# Fitting a minibinder to a DUF739 family protein

How does a small protein grip a site that mixes oily side chains with polar groups and exposed loop backbone? It has to cover the former while compensating the latter for any water it displaces. A DUF739 family protein from Limosilactobacillus reuteri poses this problem to a 63-residue minibinder. All structures and binding changes here come from computation, not experiment.

Target sequence: MVDLIDYDYSKLKGRIAEKNYTMKSLAKAAAIGRTSLSMKLNNHTTAGFNQKEMQRIANVLDINLSDISDYFFVSPVQKNVQKR

Starting binder: MKRFYRKIRRKKRELRRIAKENGVSDVRIEAFIYFDKNGKAFAQLDVYDKNGNVVMASPVSEQ

Here is the predicted structure of the unmutated complex.
Amino acid sequence: MVDLIDYDYSKLKGRIAEKNYTMKSLAKAAAIGRTSLSMKLNNHTTAGFNQKEMQRIANVLDINLSDISDYFFVSPVQKNVQKR
Amino acid sequence: MKRFYRKIRRKKRELRRIAKENGVSDVRIEAFIYFDKNGKAFAQLDVYDKNGNVVMASPVSEQ
Repeated sequence: MVDLIDYDYSKLKGRIAEKNYTMKSLAKAAAIGRTSLSMKLNNHTTAGFNQKEMQRIANVLDINLSDISDYFFVSPVQKNVQKR
Repeated sequence: MKRFYRKIRRKKRELRRIAKENGVSDVRIEAFIYFDKNGKAFAQLDVYDKNGNVVMASPVSEQ
């Protein structure tokens, strides 16, 4: 089992709703599997989104490339959490 | 910018180690670099198996 960094997709989920997409319609528009999309948004996969998936989703949702980090690269972990 | 590339190299080494631990050897890692509106760099590292499937993806940022 591989643990990858979890991301906070709250803003991305809000954008999906703002643009009136469902998981089904976004998956179709972005050419991503519906179950795969749902699992990735809920951090239930080890792979996460790859670069092509992020670009396709951003294009569908009218997210500028300069804003991609605000939607896909938001850490949910605060500095007060330590591993050891 | 030099520290960012060092972070990319370090993350690549980590991802190769994790892939090997999970039985996936001979992976190929590609980095795609994004810049935000402040010029801060981010990279998405995609890890491919021998068949070209993405098996892991992980980010790197300047900070």

Substitutions are always in the binder, and each variant builds on, and is compared with, the best design so far.

## Phe42Tyr/Ala57Thr

Q: What does Phe42Tyr/Ala57Thr do?

A: Predicted binding is reduced. Originally, Phe42 in the second strand rests against target Ser69 and Phe73, while Ala57 in the third shares a backbone hydrogen bond with target Ala47. The variant cannot be placed reliably, so the cause is unclear.

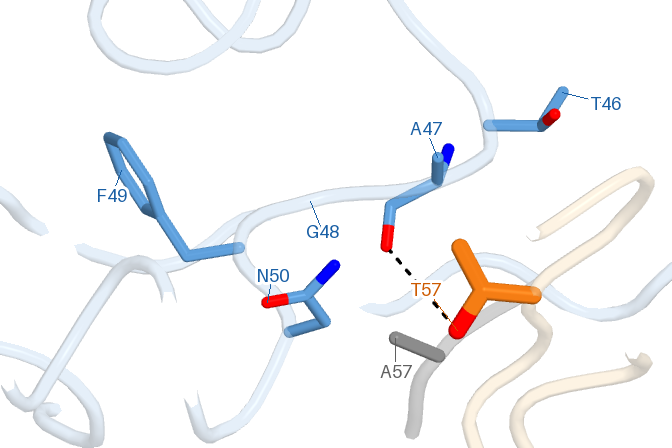
Ala57Thr near target Ala47, Gly48 and Asn50, with the old side chain gray, the new orange and target residues blue. Here and below, any dashes link polar atoms that lie close in one sampled model; some don't hold up in repeat predictions, and the text doesn't count them.

## Phe32Tyr/Pro59His

Q: How does Phe32Tyr/Pro59His fare?

A: Predicted binding is improved, and both substitutions are kept. Position 32, in the first strand, still meets target Gln51, and position 59, in the third, still meets target Tyr7 and Phe73. More polar rings may suit these partly polar surroundings, though the contacts show no clear gain.

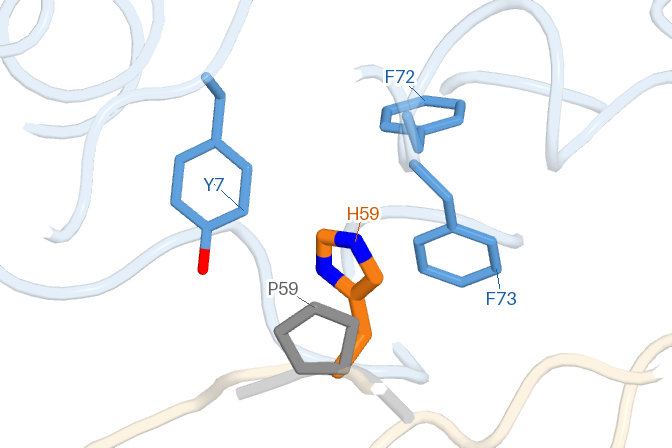
Pro59His beside target Tyr7, Phe72 and Phe73.

## Gln44Val/Ala57Thr

Q: What about the branched side chains of Gln44Val/Ala57Thr?

A: They improve predicted binding and carry forward. Val44 gives up glutamine's hydrogen bond to the target Phe49 backbone and sits against target Asn50, Met54 and Phe73. Thr57 stays against target Asn50 but loses a backbone hydrogen bond.

The binder shifts, gaining a hydrogen bond from its Phe35 backbone to target Ser69 and losing the salt bridge from its Lys37 to target Asp67. Valine and threonine both favor strands, so they may steady the sheet.

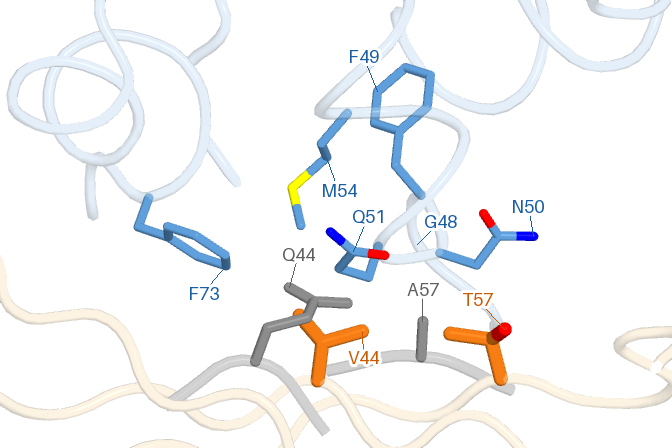
Gln44Val/Ala57Thr with target Phe49, Asn50, Met54 and Phe73.

## Tyr34Trp/Phe35Tyr/Asp46Glu/Val54Ala

Q: What follows from Tyr34Trp/Phe35Tyr/Asp46Glu/Val54Ala?

A: Predicted binding is greatly reduced. Trp34 keeps target Met54 and Ile68 but trades Phe73 for Gln51 and Gln55. Tyr35 loses the backbone bond to target Ser69, Ala54 leaves target Asn50, and Glu46 retains aspartate's contacts. The bulkier tryptophan may help push the binder into this altered position.

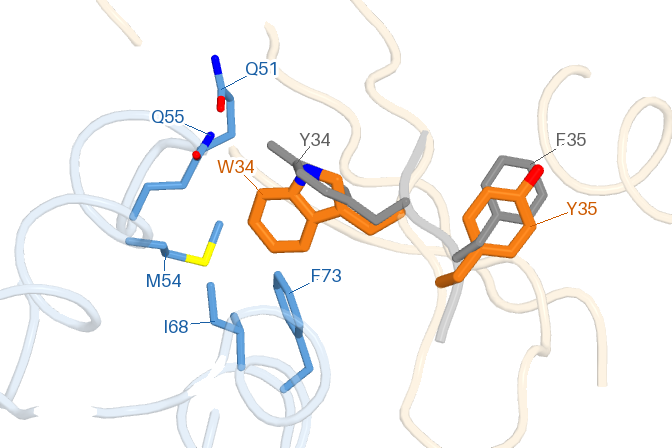
Tyr34Trp/Phe35Tyr near target Met54, Ile68 and Phe73, with the old binder overlaid on the new pose.

## Tyr32Leu/Tyr48Trp

Q: How does the design respond to Tyr32Leu/Tyr48Trp?

A: Predicted binding is sharply reduced. Tyr32 lies against target Gln51 beforehand, and Tyr48 grazes target Lys52. No dependable complex emerges to show which replacement matters.

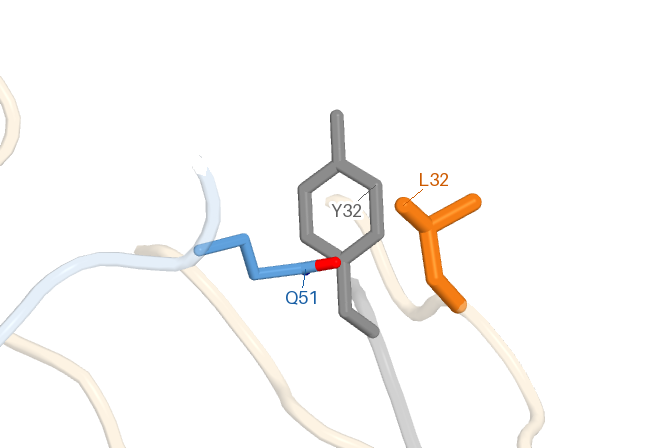
Tyr32Leu beside target Gln51.

## Asp36Glu/Asp46Gly

Q: What happens with Asp36Glu/Asp46Gly?

A: Predicted binding is much reduced, and the binder's placement becomes uncertain. Asp36 only brushes the target, whereas Asp46 contacts target Asn50 and hydrogen-bonds to the target Gln51 backbone. Glycine removes that carboxylate and tends to loosen strands, either of which could contribute.

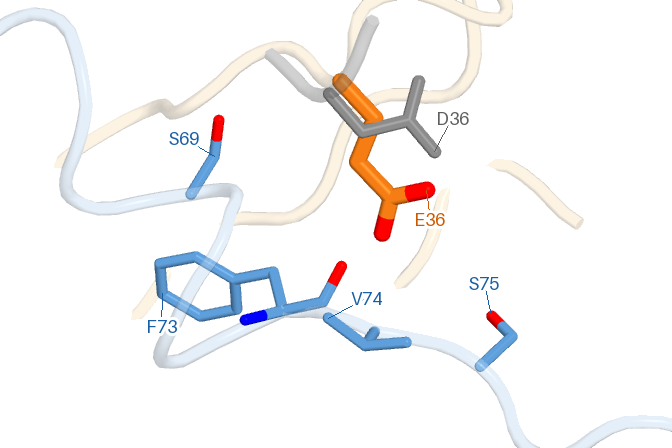
Asp36Glu near target Ser69 and Phe73, overlaid on the earlier pose.

## Tyr32Phe/Phe35Leu

Q: What is the effect of Tyr32Phe/Phe35Leu?

A: It greatly reduces predicted binding, leaving no trustworthy arrangement. Phe32 drops the hydroxyl from the ring beside target Gln51. Phe35 bonds to target Ser69 through its backbone, so any harm from leucine may be indirect.

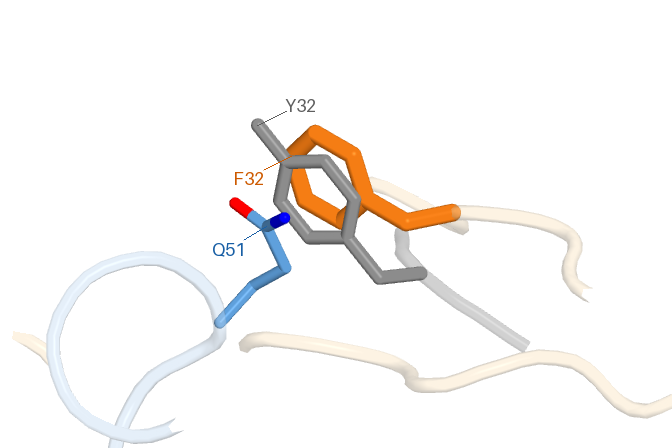
Tyr32Phe beside target Gln51.

## Asp36Gln/Phe42Tyr

Q: Where does Asp36Gln/Phe42Tyr lead?

A: To a large reduction in predicted binding. Before the change, Phe42 sits against target Tyr7 and Phe73, with Asp36 at the interface's edge. The variant has no reliable contacts to explain the loss.

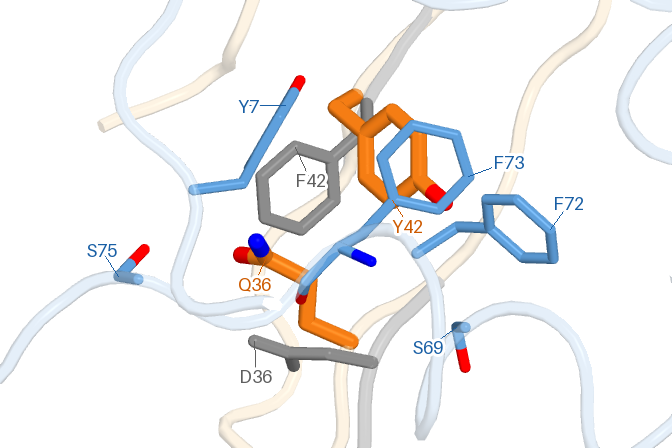
Asp36Gln/Phe42Tyr near target Tyr7, Ser69 and Phe73, overlaid on the earlier pose.

## Thr57Tyr/His59Thr

Q: What does Thr57Tyr/His59Thr do in the third strand?

A: Predicted binding is strongly reduced, with no well-defined complex. In the best design so far, His59 hydrogen-bonds to target Tyr7 and the target Phe49 backbone. Threonine may be too short to bridge them, and Tyr57 may crowd target Asn50.

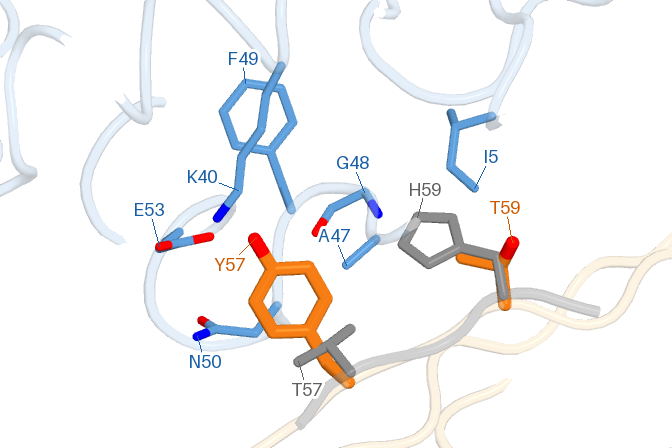
Thr57Tyr/His59Thr near target Ile5, Phe49 and Asn50, overlaid on the earlier pose.

## Val27Ile/Phe42Tyr

Q: Where does Val27Ile/Phe42Tyr lead?

A: To improved predicted binding, so both stay. Tyr42 keeps the ring contacts with target Tyr7 and Phe73 and adds a hydrogen bond to target Ser75. Loop position 27 has no lasting target contact either way. The new bond may help, but Phe42Tyr also appears in earlier losing variants, so its companions seem to matter.

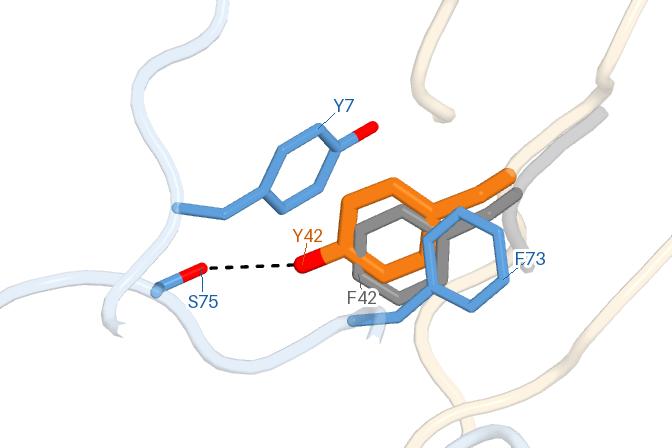
Phe42Tyr with target Tyr7, Phe73 and Ser75.

## Tyr32Leu/Val60His

Q: How does Tyr32Leu/Val60His compare?

A: Predicted binding is greatly reduced. Leu32 still meets target Gln51, while His60 loses valine's faint contact with target Ile5. Binder Glu30 and Val44 gain backbone bonds to target Gln51, but Tyr42 loses its bond to target Ser75. Leucine may be a poor substitute for the flat ring at 32.

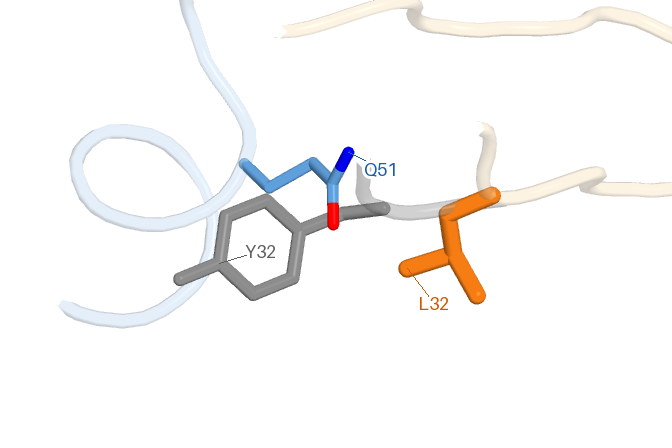
Tyr32Leu next to target Gln51.

## Tyr42Lys/Ser61Val

Q: What comes of Tyr42Lys/Ser61Val?

A: A steep reduction in predicted binding, without a credible bound structure. Flexible, charged lysine probably cannot replace a ring against target Tyr7 and Phe73. Ser61 only skims target Ile5, and valine's role is unknown.

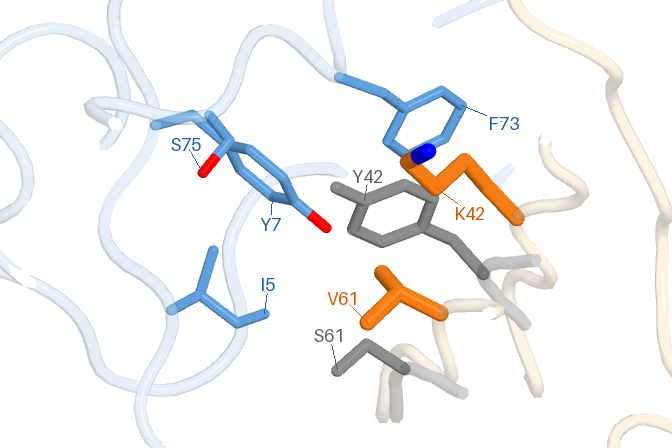
Tyr42Lys/Ser61Val with target Ile5, Tyr7, Phe73 and Ser75.

## Tyr32Gln/Lys37Met/Tyr42Ser/Val60Gln

Q: And Tyr32Gln/Lys37Met/Tyr42Ser/Val60Gln?

A: Predicted binding is much reduced, and the complex is unresolved. Lys37 and Val60 are peripheral, so the likelier cause is losing the rings that cover target Gln51, Tyr7 and Phe73.

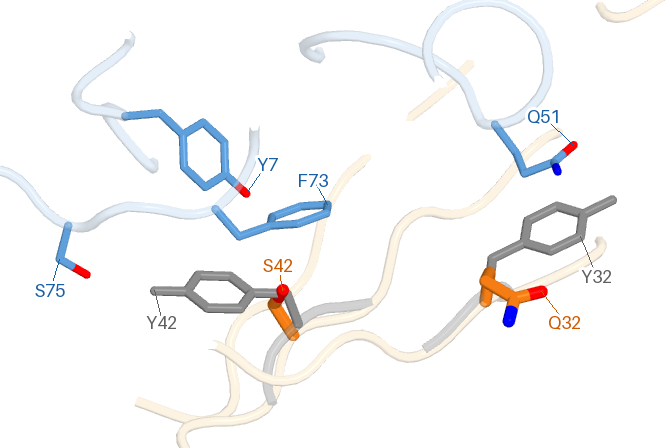
Tyr32Gln/Tyr42Ser near target Tyr7, Gln51 and Phe73, overlaid on the earlier pose.

## Phe35Tyr/Val54Tyr

Q: What do the tyrosines of Phe35Tyr/Val54Tyr change?

A: They reduce predicted binding. Position 35 keeps its backbone bond to target Ser69, loop position 54 stays on target Asn50, and binder Tyr34 gains a hydrogen bond to target Gln51. These contacts do not explain the decline.

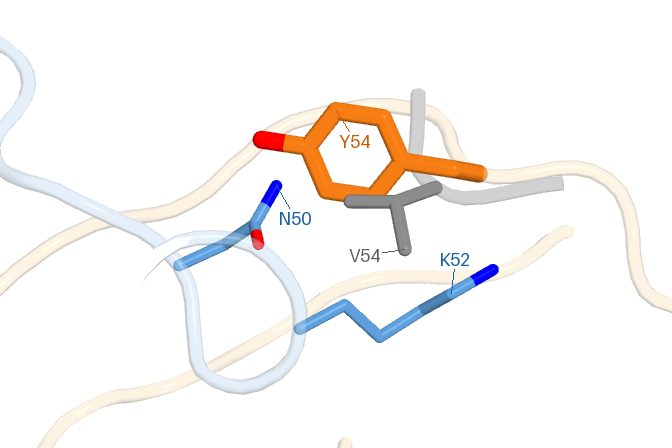
Val54Tyr near target Asn50 and Lys52.

## Val24Ile/Asp26Gly/Ser58Arg/Ser61Ala

Q: How does Val24Ile/Asp26Gly/Ser58Arg/Ser61Ala fare?

A: Predicted binding is improved, and the whole set is kept. Where the third-strand serines hardly reach the target, Arg58 now rests on target Thr46 and Ala61 on target Ile5. Binder His59 also regains target Phe73. Arginine's reach and alanine's nonpolar methyl plausibly tighten this edge, though loop positions 24 and 26, without stable target contacts, could act indirectly.

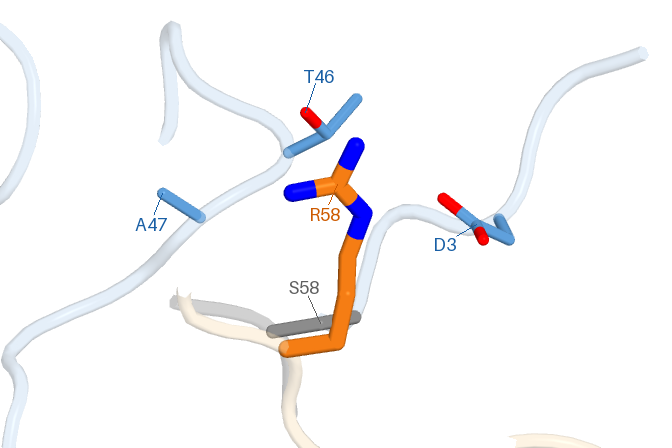
Ser58Arg near target Asp3, Thr46 and Ala47.

## Glu14Val/Asp36Leu/Asp46Thr/His59Val

Q: What does the less polar Glu14Val/Asp36Leu/Asp46Thr/His59Val do?

A: It sharply reduces predicted binding and leaves the binder's position in doubt. Removing helix residue Glu14 might ease repulsion from target Asp3, and Asp36 only grazes target Phe73. Replacing Asp46 and His59, both hydrogen-bonded to target backbone, probably outweighs any relief.

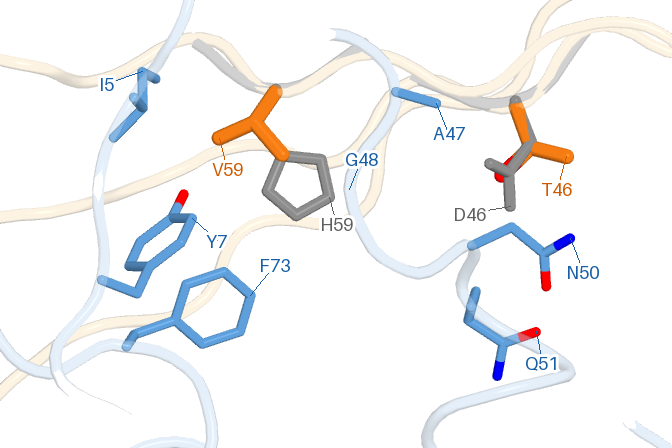
Asp46Thr/His59Val near target Tyr7, Asn50 and Gln51, overlaid on the earlier pose.

## Tyr34Phe/His59Arg

Q: What results from Tyr34Phe/His59Arg?

A: Predicted binding is greatly reduced, with no convincing fit. Phenylalanine could in principle still cover target Met54, Ile68 and Phe73, while long, charged arginine may not fit histidine's place by target Tyr7 and Phe49. Neither substitution is tested alone.

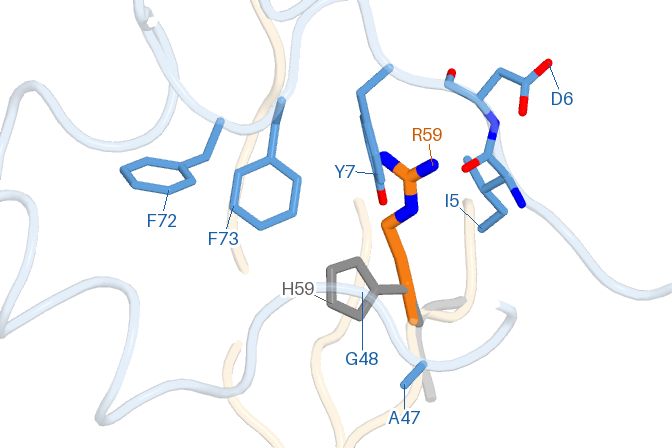
His59Arg near target Tyr7, Gly48 and Phe73, overlaid on the earlier pose.

## What this target wants

The best design overall is Val24Ile/Asp26Gly/Val27Ile/Phe32Tyr/Phe42Tyr/Gln44Val/Ala57Thr/Ser58Arg/Pro59His/Ser61Ala. Its predicted binding is greatly improved over the start, and its interface is modelled with confidence.

Final sequence: MKRFYRKIRRKKRELRRIAKENGISGIRIEAYIYFDKNGKAYAVLDVYDKNGNVVMTRHVAEQ

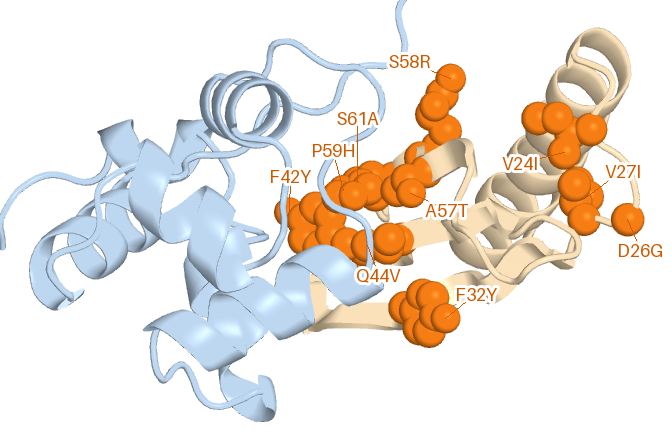
The final complex, with the target pale blue, the binder pale orange and side chains that differ from the start as orange spheres.

Because substitutions come in groups, the preferences at single positions are inferences. The predictions favor a sheet with an aromatic face: Tyr32 on target Gln51, Tyr34 on target Met54, Ile68 and Phe73, and Tyr42 on target Tyr7 and Phe73. Tyr42's bond to target Ser75 is not among the final contacts, so its ring may matter more.

They also favor precisely placed polar groups: His59 linking target Tyr7 and the Phe49 backbone, Asp46 at the target Gln51 backbone, and the Phe35 backbone at target Ser69. Compact Val44, Val54 and Thr57 gather around target Asn50, while long Arg58 and small Ala61 extend contact to target Thr46 and Ile5.

The predictions disfavor variants that replace Tyr32, Asp46 or His59, remove the ring at 42, or alter first-strand positions 34 to 36, even conservatively.